Q: The target here is a DUF1659 domain-containing protein from a Selenomonas species, and the binder is a minibinder of 78 residues.
Target sequence: MVVIPQRSRADDDRAALLRYKGGFIMEAKKEDKTCALKLKCVKGQTESGRDVYTMLTFSHVNPEVADGDMFEVAGLIGRLQEMTVADVVRADSASLVAE
Starting binder: QSEEEIERRMRRFRRNLRKNEDKLKKFIPGLELKKAEELFRSFLKSGKSIDEIIGLISLILEEEVGKELKKVLEEIFQ

This is the structural model for those sequences.
Amino acid sequence: MVVIPQRSRADDDRAALLRYKGGFIMEAKKEDKTCALKLKCVKGQTESGRDVYTMLTFSHVNPEVADGDMFEVAGLIGRLQEMTVADVVRADSASLVAE
Amino acid sequence: QSEEEIERRMRRFRRNLRKNEDKLKKFIPGLELKKAEELFRSFLKSGKSIDEIIGLISLILEEEVGKELKKVLEEIFQ
Repeated sequence: MVVIPQRSRADDDRAALLRYKGGFIMEAKKEDKTCALKLKCVKGQTESGRDVYTMLTFSHVNPEVADGDMFEVAGLIGRLQEMTVADVVRADSASLVAE
Repeated sequence: QSEEEIERRMRRFRRNLRKNEDKLKKFIPGLELKKAEELFRSFLKSGKSIDEIIGLISLILEEEVGKELKKVLEEIFQ
């Protein structure tokens, strides 16, 4: 056995185990994808002048939407409310299941 | 568009926005009506396509939610 890679040993053992599972190659796919758009907004200041944040969360975002389109809409939403938007976050979630 | 036409469209927008405030707030937490008015005026002055904006906003949502929001926006912008 020629050992050239710098990969961790655990990674190699895990890959070999998955390939031996009943002669079946286990592939996985995402299911039940969900997506949310979150705006981290400045709610106010502490007495020392540090920003206080709150999150505005928009659920039911289409998980297939491109980041650019989502960011453009985030800009529009940011202009529809009073707080300064400090950060725009895309939150994706999915189950992993066997094919 | 003349300034007179813009102000006419702004008056109609304000009326429709107020009528649909509760529905729209379900989709946009934190919505401020004054900000929505300012945004719409900027769209009118810049010549942005309202239909394209509705389409973009509707498309980022899951199909059923997007259809509901599209109906509300179409009523507001009519």
What does the binding site look like?

A: It is a largely greasy surface with charges around it. The target's helical residues Val73, Leu76, Ile77 and Leu80 supply much of the hydrophobic area, and its strand residue Phe58 and loop residues Val61 and Val65 add more. Arg79 offers a positive charge, while Asp69, Glu72 and Glu82 are negative. The His60 to Asn62 loop can pair with a binder's backbone. Everything below, structures and changes in binding alike, is computed; none of it is measured.

Q: Take the first mutant, L31S/I53Y. What do those binder residues do beforehand?

A: Leu31, in a loop, rests against the target's Leu80, and Ile53, in helix 3, only grazes Leu76. The mutant is predicted to bind much more weakly, so the start remains the current lead. The model no longer settles on a reliable placement for either new residue. Serine is small and polar, a likely poor match for Leu80, but the pair isn't separated, so the tyrosine may share the blame.

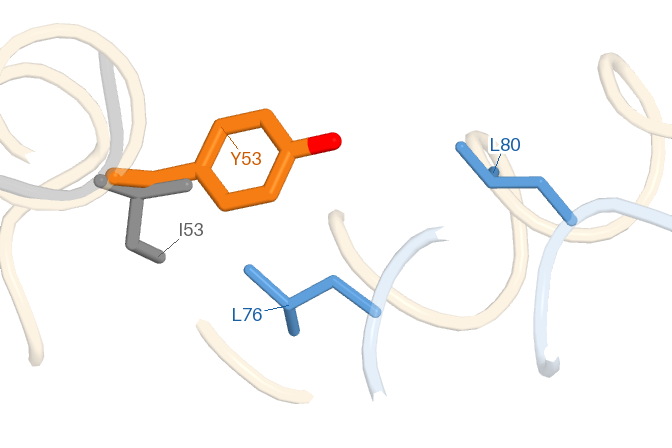
Binder edit I53Y near the target's Leu76 and Leu80, with the old side chain gray, the new one orange, the target's residues blue, and the mutant laid onto the earlier design's pose. Each close-up shows one of several predicted models, with close polar atoms joined by dashes; the text counts only contacts that most of the models share.

Q: What if Leu31 becomes aromatic instead, as the single edit L31F?

A: The contact at stake is again the one with the target's Leu80. The edit is predicted to weaken binding, and the current lead stands. Phe31 still reaches Leu80, but the binder's Ile28, a loop neighbor, loses its own hold on that residue. The bulkier ring possibly crowds Ile28 out.

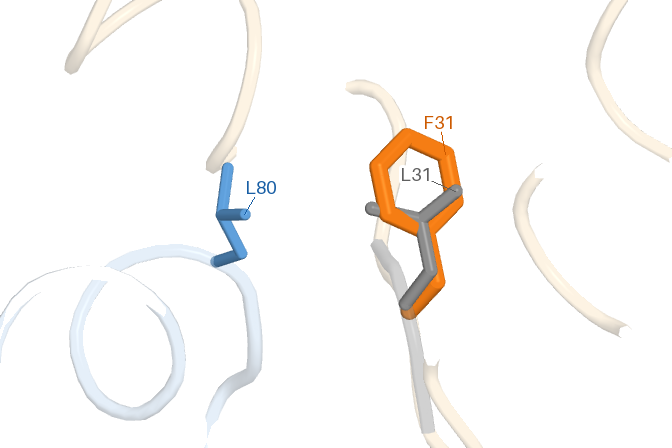
Binder edit L31F beside the target's Leu80.

Q: Next is I28N/L39Y. Where do these two sit?

A: Ile28 is in the loop and leans on the target's Leu80. Leu39, in helix 2, covers both Arg79 and Leu80. The predicted effect of the double edit is strongly negative, and the lead is unchanged. Neither new side chain has a dependable position in the model. Asparagine is polar where isoleucine was greasy, which probably suits Leu80 badly, though the share due to L39Y is unknown.

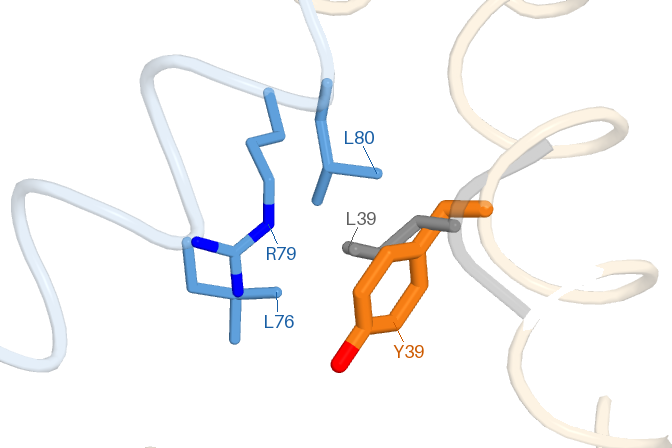
Binder edit L39Y near the target's Leu76, Arg79 and Leu80.

Q: And the triple mutant P29G/A36F/I53V?

A: Pro29, in the loop, sits against the target's Phe58. Ala36 in helix 2 lightly meets Leu80, and Ile53 in helix 3 does the same with Leu76. Together the edits are predicted to be very harmful, so the starting design still leads. The model gives no trustworthy placement for any of them. Glycine has no side chain to offer Phe58, which may matter, but nothing here isolates it from the other two.

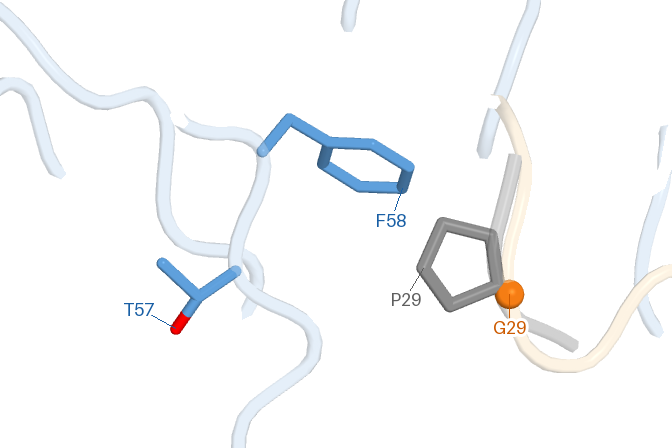
Binder edit P29G near the target's Thr57 and Phe58.

Q: Now a charge: S42E, alone. What does Ser42 do?

A: From helix 2, it makes a hydrogen bond to the target's Arg79. The edit is predicted to be harmless, with binding about the same, and the current lead is kept without it. Glu42 forms a salt bridge with Arg79 instead. Opposite charges suit each other, but the new pairing seems only to replace what the hydrogen bond already gave.

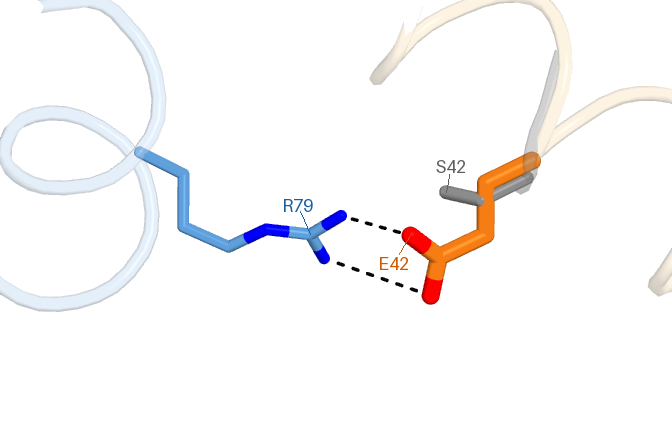
Binder edit S42E facing the target's Arg79.

Q: S42E returns in company, as Q1M/G30S/S42E. What do the other two positions touch?

A: Gln1, in the loop at the start of the chain, has no lasting contact with the target. Gly30, in the loop before helix 2, lightly meets Leu80 and Gln81. This mutant is predicted to bind more tightly than the start and becomes the current lead, carrying all three edits forward. Ser30 now rests against the target's Leu56 and Gln81, Glu42 has its salt bridge with Arg79, and Met1 still touches nothing steadily. Ile28 loses its firm contact with Leu80. Since S42E alone changes little, the gain probably needs G30S, Q1M or the combination, but the trial can't say which.

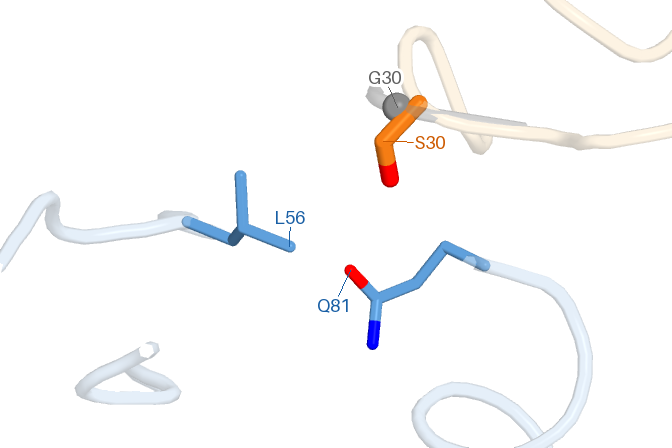
Binder edit G30S near the target's Leu56 and Gln81.

Q: On that lead, what about A36F/E42W/E62N?

A: Ala36 lightly touches the target's Leu80, and Glu42 holds Arg79 by a salt bridge. Glu62, in the loop after helix 3, meets His60 through a backbone-to-backbone hydrogen bond, a further hydrogen bond and close packing. The predicted effect of changing all three is severe weakening, and the lead stays put. The model loses confidence in where all three new residues go. Tryptophan can't replace glutamate's charge opposite Arg79, a plausible part of the loss, but only a part.

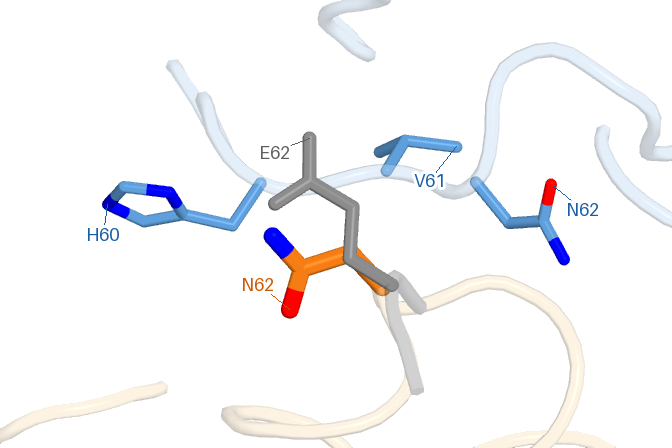
Binder edit E62N near the target's His60, Val61 and Asn62.

Q: Then L31T/I57V, which trims two greasy residues?

A: Leu31 is against the target's Leu80, and Ile57, in helix 3, is against Leu76. Binding is predicted to become much weaker, so the lead holds. No new contact can be read with confidence. Both replacements are smaller, and threonine is more polar too, so lost hydrophobic cover is a reasonable guess; how the damage divides is unclear.

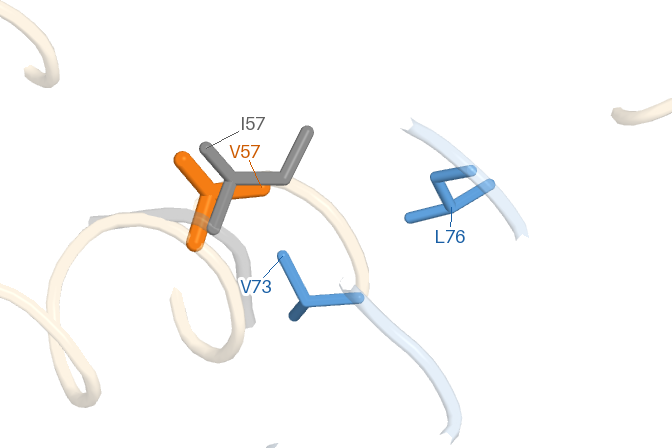
Binder edit I57V near the target's Val73 and Leu76.

Q: What of S30L/E42W/L61E?

A: Ser30 contacts the target's Leu56 and Gln81, and Glu42 pairs with Arg79. Leu61, in the loop after helix 3, lightly touches the stretch from Ser59 to Asn62. As a set, these edits are predicted to be very harmful, and the current lead survives. Again the model can't place the new side chains reliably. Losing the charge pair with Arg79 may contribute, but the three edits can't be told apart.

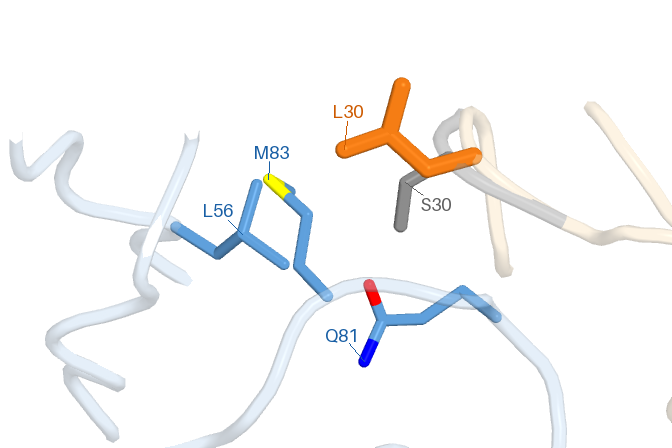
Binder edit S30L near the target's Leu56, Gln81 and Met83.

Q: I28N comes back, this time with I60Y. What is Ile60's role?

A: Ile60, in helix 3, shares a backbone hydrogen bond with the target's Asn62 and packs between Val65 and Val73. Ile28, in this lead, only lightly meets Phe58, Ile77 and Leu80. The double mutant is predicted to bind far more weakly, and the lead doesn't change. Here the new contacts are visible: Asn28 lies against Phe58, while Tyr60 keeps the backbone bond and reaches Leu37, Val61 and Val73 but gives up Val65. The binder's Phe43, in helix 2, also loses Leu76. The large ring may force a shift that costs contacts elsewhere, though I28N could be as much to blame.

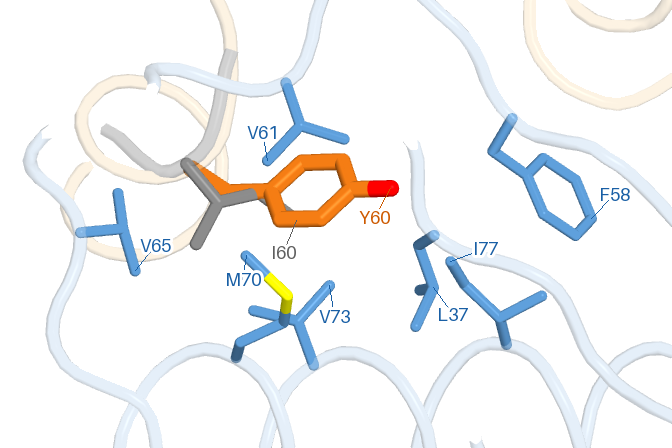
Binder edit I60Y near the target's Leu37, Phe58, Val61, Val65, Met70, Val73 and Ile77.

Q: Consider three aromatic edits together, L31Y/L56F/L59F.

A: Leu31 covers the target's Leu80. Leu56, in helix 3, lies against Asp69, Glu72 and Val73, and Leu59, in the same helix, just reaches Asn62. The predicted effect is strongly negative, leaving the lead as it is. None of the three rings gets a credible position. Added bulk at several places at once is a likely problem, but no single ring can be singled out.

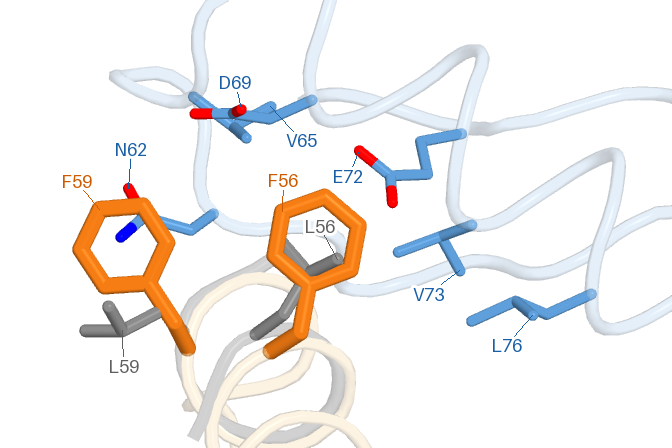
Binder edits L56F and L59F near the target's Asn62, Val65, Asp69, Glu72, Val73 and Leu76.

Q: And one aromatic edit by itself, L61F?

A: Leu61 makes only light contact with the target's Ser59, His60, Val61 and Asn62. The edit is predicted to strengthen binding by a large margin, and L61F joins the current lead. Phe61 now presses firmly against Val61. A larger hydrophobic side chain probably covers that valine better, and as a single edit it earns the whole predicted gain.

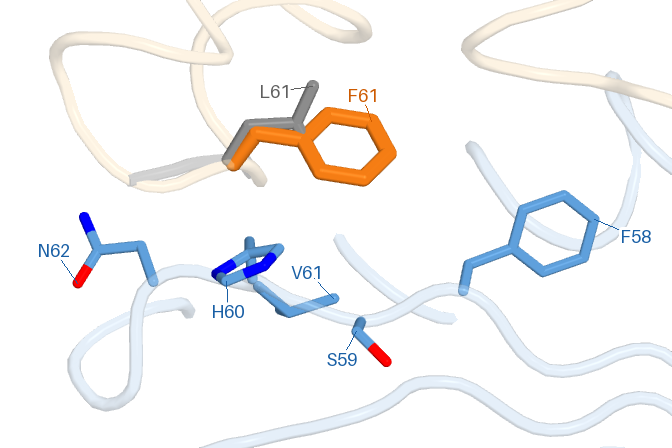
Binder edit L61F near the target's Phe58, Ser59, His60, Val61 and Asn62.

Q: With Phe61 in place, what does S30G/L31P/E62D do?

A: Ser30 rests against the target's Gln81, Leu31 against Leu80, and Glu62 holds His60 by hydrogen bonds and packing. The mutant is predicted to bind much more weakly, so the lead remains. Asp62 reproduces every contact of Glu62, whereas Gly30 and Pro31 leave only faint touches on Gln81 and Leu80. The thinner cover of Leu80 is the more likely cause, though S30G and L31P aren't separated.

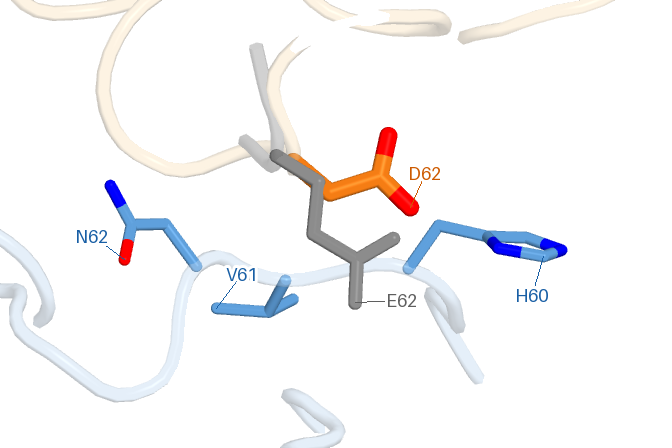
Binder edit E62D near the target's His60, Val61 and Asn62.

Q: Now helix 3 again, with L59G/I60L.

A: Leu59 only grazes the target's Asn62. Ile60 has its backbone bond to Asn62 and packs against Val65, Asp69 and Val73. The pair is predicted to be helpful, and both edits enter the current lead. Leu60 keeps the backbone bond and now lies against Val61, Val65, Met70 and Val73, trading Asp69 for more hydrophobic company. Gly59 still touches only lightly, and Glu62 drops one hydrogen bond to His60 while keeping the backbone one. The better greasy match at 60 is a fair explanation, but L59G isn't tested alone.

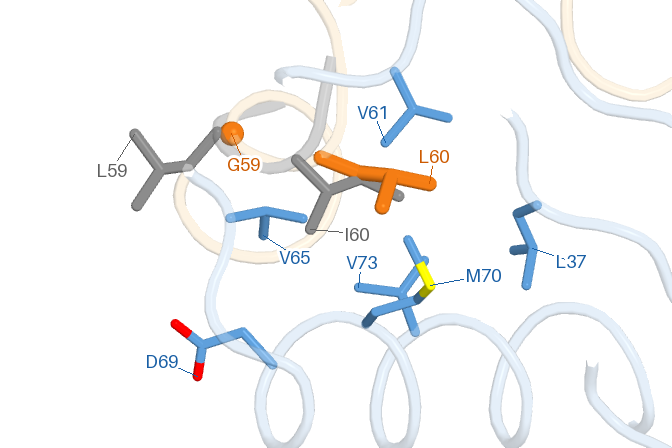
Binder edits I60L and L59G near the target's Leu37, Val61, Val65, Asp69, Met70 and Val73.

Q: What if two positions go back, with one more edit: E42S/F61L/E62D?

A: Glu42 has its salt bridge with the target's Arg79, Phe61 now lightly touches residues from Phe58 to Asn62, and Glu62 keeps His60 through its backbone and packing. The set is predicted to weaken binding, and the lead is retained. Ser42 returns to a hydrogen bond with Arg79, Asp62 matches Glu62's contacts, and Leu61 no longer reaches Phe58. Given how much L61F helps alone, the smaller side chain at 61 is the likeliest culprit.

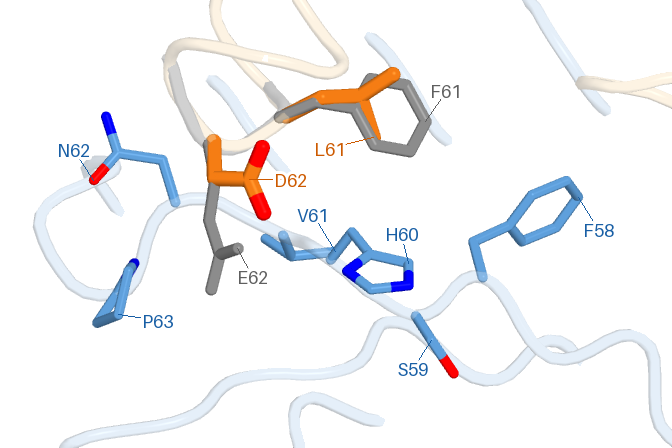
Binder edits E62D and F61L near the target's Phe58, Ser59, His60, Val61, Asn62 and Pro63.

Q: How about more grease, A36M/E62L?

A: Ala36 has a faint contact with the target's Leu80, and Glu62 is bonded to and packed against His60. The mutant is predicted to bind more weakly, so nothing is carried forward. Yet Met36 now sits properly against Leu80, and Leu62 keeps the backbone bond while covering both His60 and Asn62. The contacts don't explain the loss.

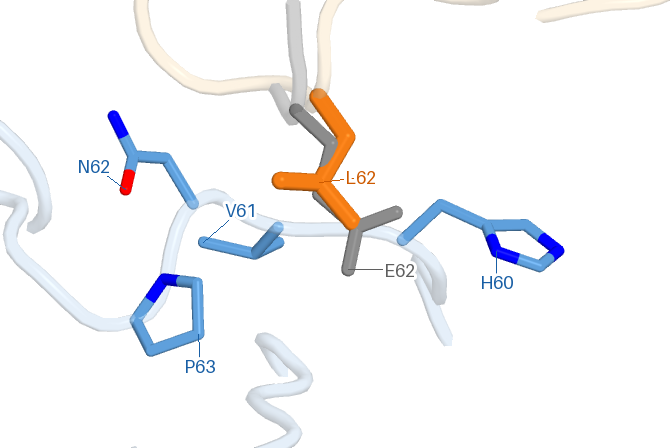
Binder edit E62L near the target's His60, Val61, Asn62 and Pro63.

Q: And E32D, one carbon shorter?

A: Glu32, in the loop, shares a backbone hydrogen bond with the target's Leu80 and lies close to Glu82, a like charge. The edit is predicted to be harmless, leaving binding about level and the lead unchanged. Asp32 keeps the backbone bond and touches Gln81 and Glu82. Around it, Ile28 gains Ile77, Leu80 and Gln81, while Ser30 loses Gln81, Lys35 loses Leu80 and Leu56 loses Asp69. These gains and losses may roughly cancel.

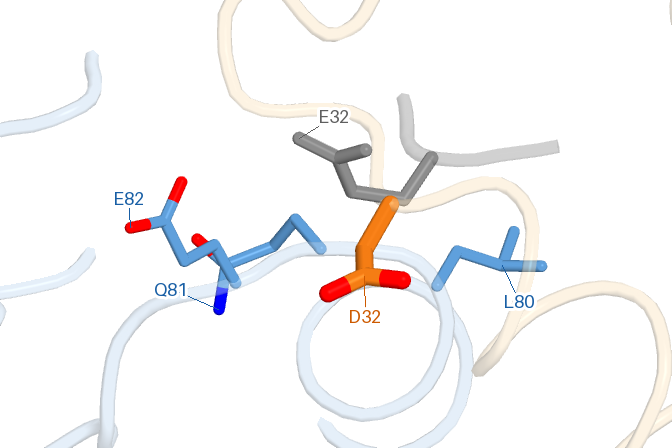
Binder edit E32D near the target's Leu80, Gln81 and Glu82.

Q: Finally, I28V/L31M?

A: Ile28 lightly meets the target's Phe58, Ile77 and Leu80, and Leu31 packs against Leu80. The predicted change is negligible, so the current lead stays. Val28 loses its touch on Leu80 and Met31 holds it only loosely, while the binder's Leu39 gains Leu76. Both replacements remain hydrophobic, which may be why the swap is tolerated.

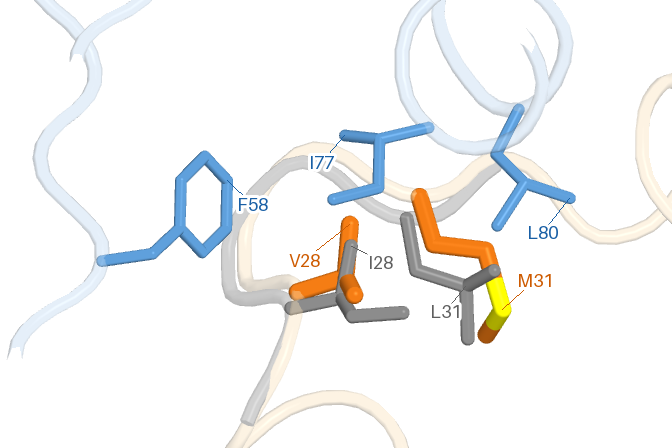
Binder edits I28V and L31M near the target's Phe58, Ile77 and Leu80.

Q: Which design ends up best overall?

A: The lead that emerges from L59G/I60L. It differs from the start by Q1M, G30S, S42E, L59G, I60L and L61F, and is predicted to bind far more tightly than the start.
Best design: MSEEEIERRMRRFRRNLRKNEDKLKKFIPSLELKKAEELFREFLKSGKSIDEIIGLISGLFEEEVGKELKKVLEEIFQ

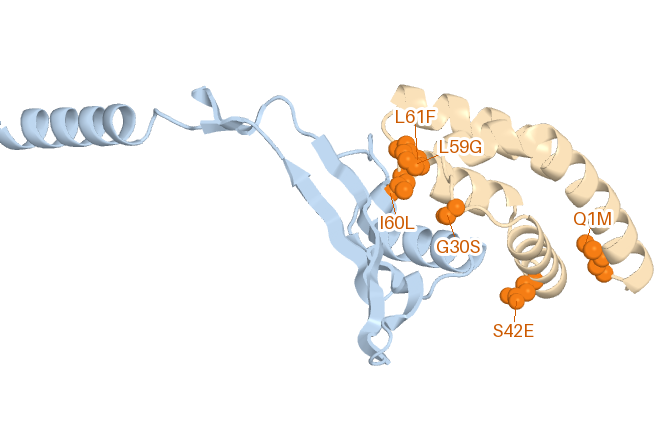
The whole final complex, with the target pale blue, the binder pale orange, and the side chains that differ from the start shown as orange spheres.

Q: What, then, does this target want from a binder?

A: The predictions favor hydrophobic side chains of the right size over the target's greasy ridge. At 31, facing Leu80, leucine is the safest choice: phenylalanine alone is worse, mutants with serine, threonine, tyrosine or proline there do badly, and methionine passes beside I28V. Position 28 seems to accept valine, while both mutants with asparagine fare poorly. At 60, leucine appears in a better mutant and tyrosine in a much worse one, so a mid-sized aliphatic residue looks preferable.

The clearest lesson is at 61, where phenylalanine against Val61 beats leucine in a direct comparison. That doesn't extend to aromatics everywhere, since mutants with them at 31, 36, 39, 42, 56, 59 or 60 are all predicted to be weaker, mostly in combinations.

Opposite Arg79, position 42 does about equally well with serine or glutamate, and tryptophan is best avoided. Keeping Glu62 near His60 is prudent, though its replacements are never tested alone. Serine at 30 and glycine at 59 come with gains, but their own shares remain unknown.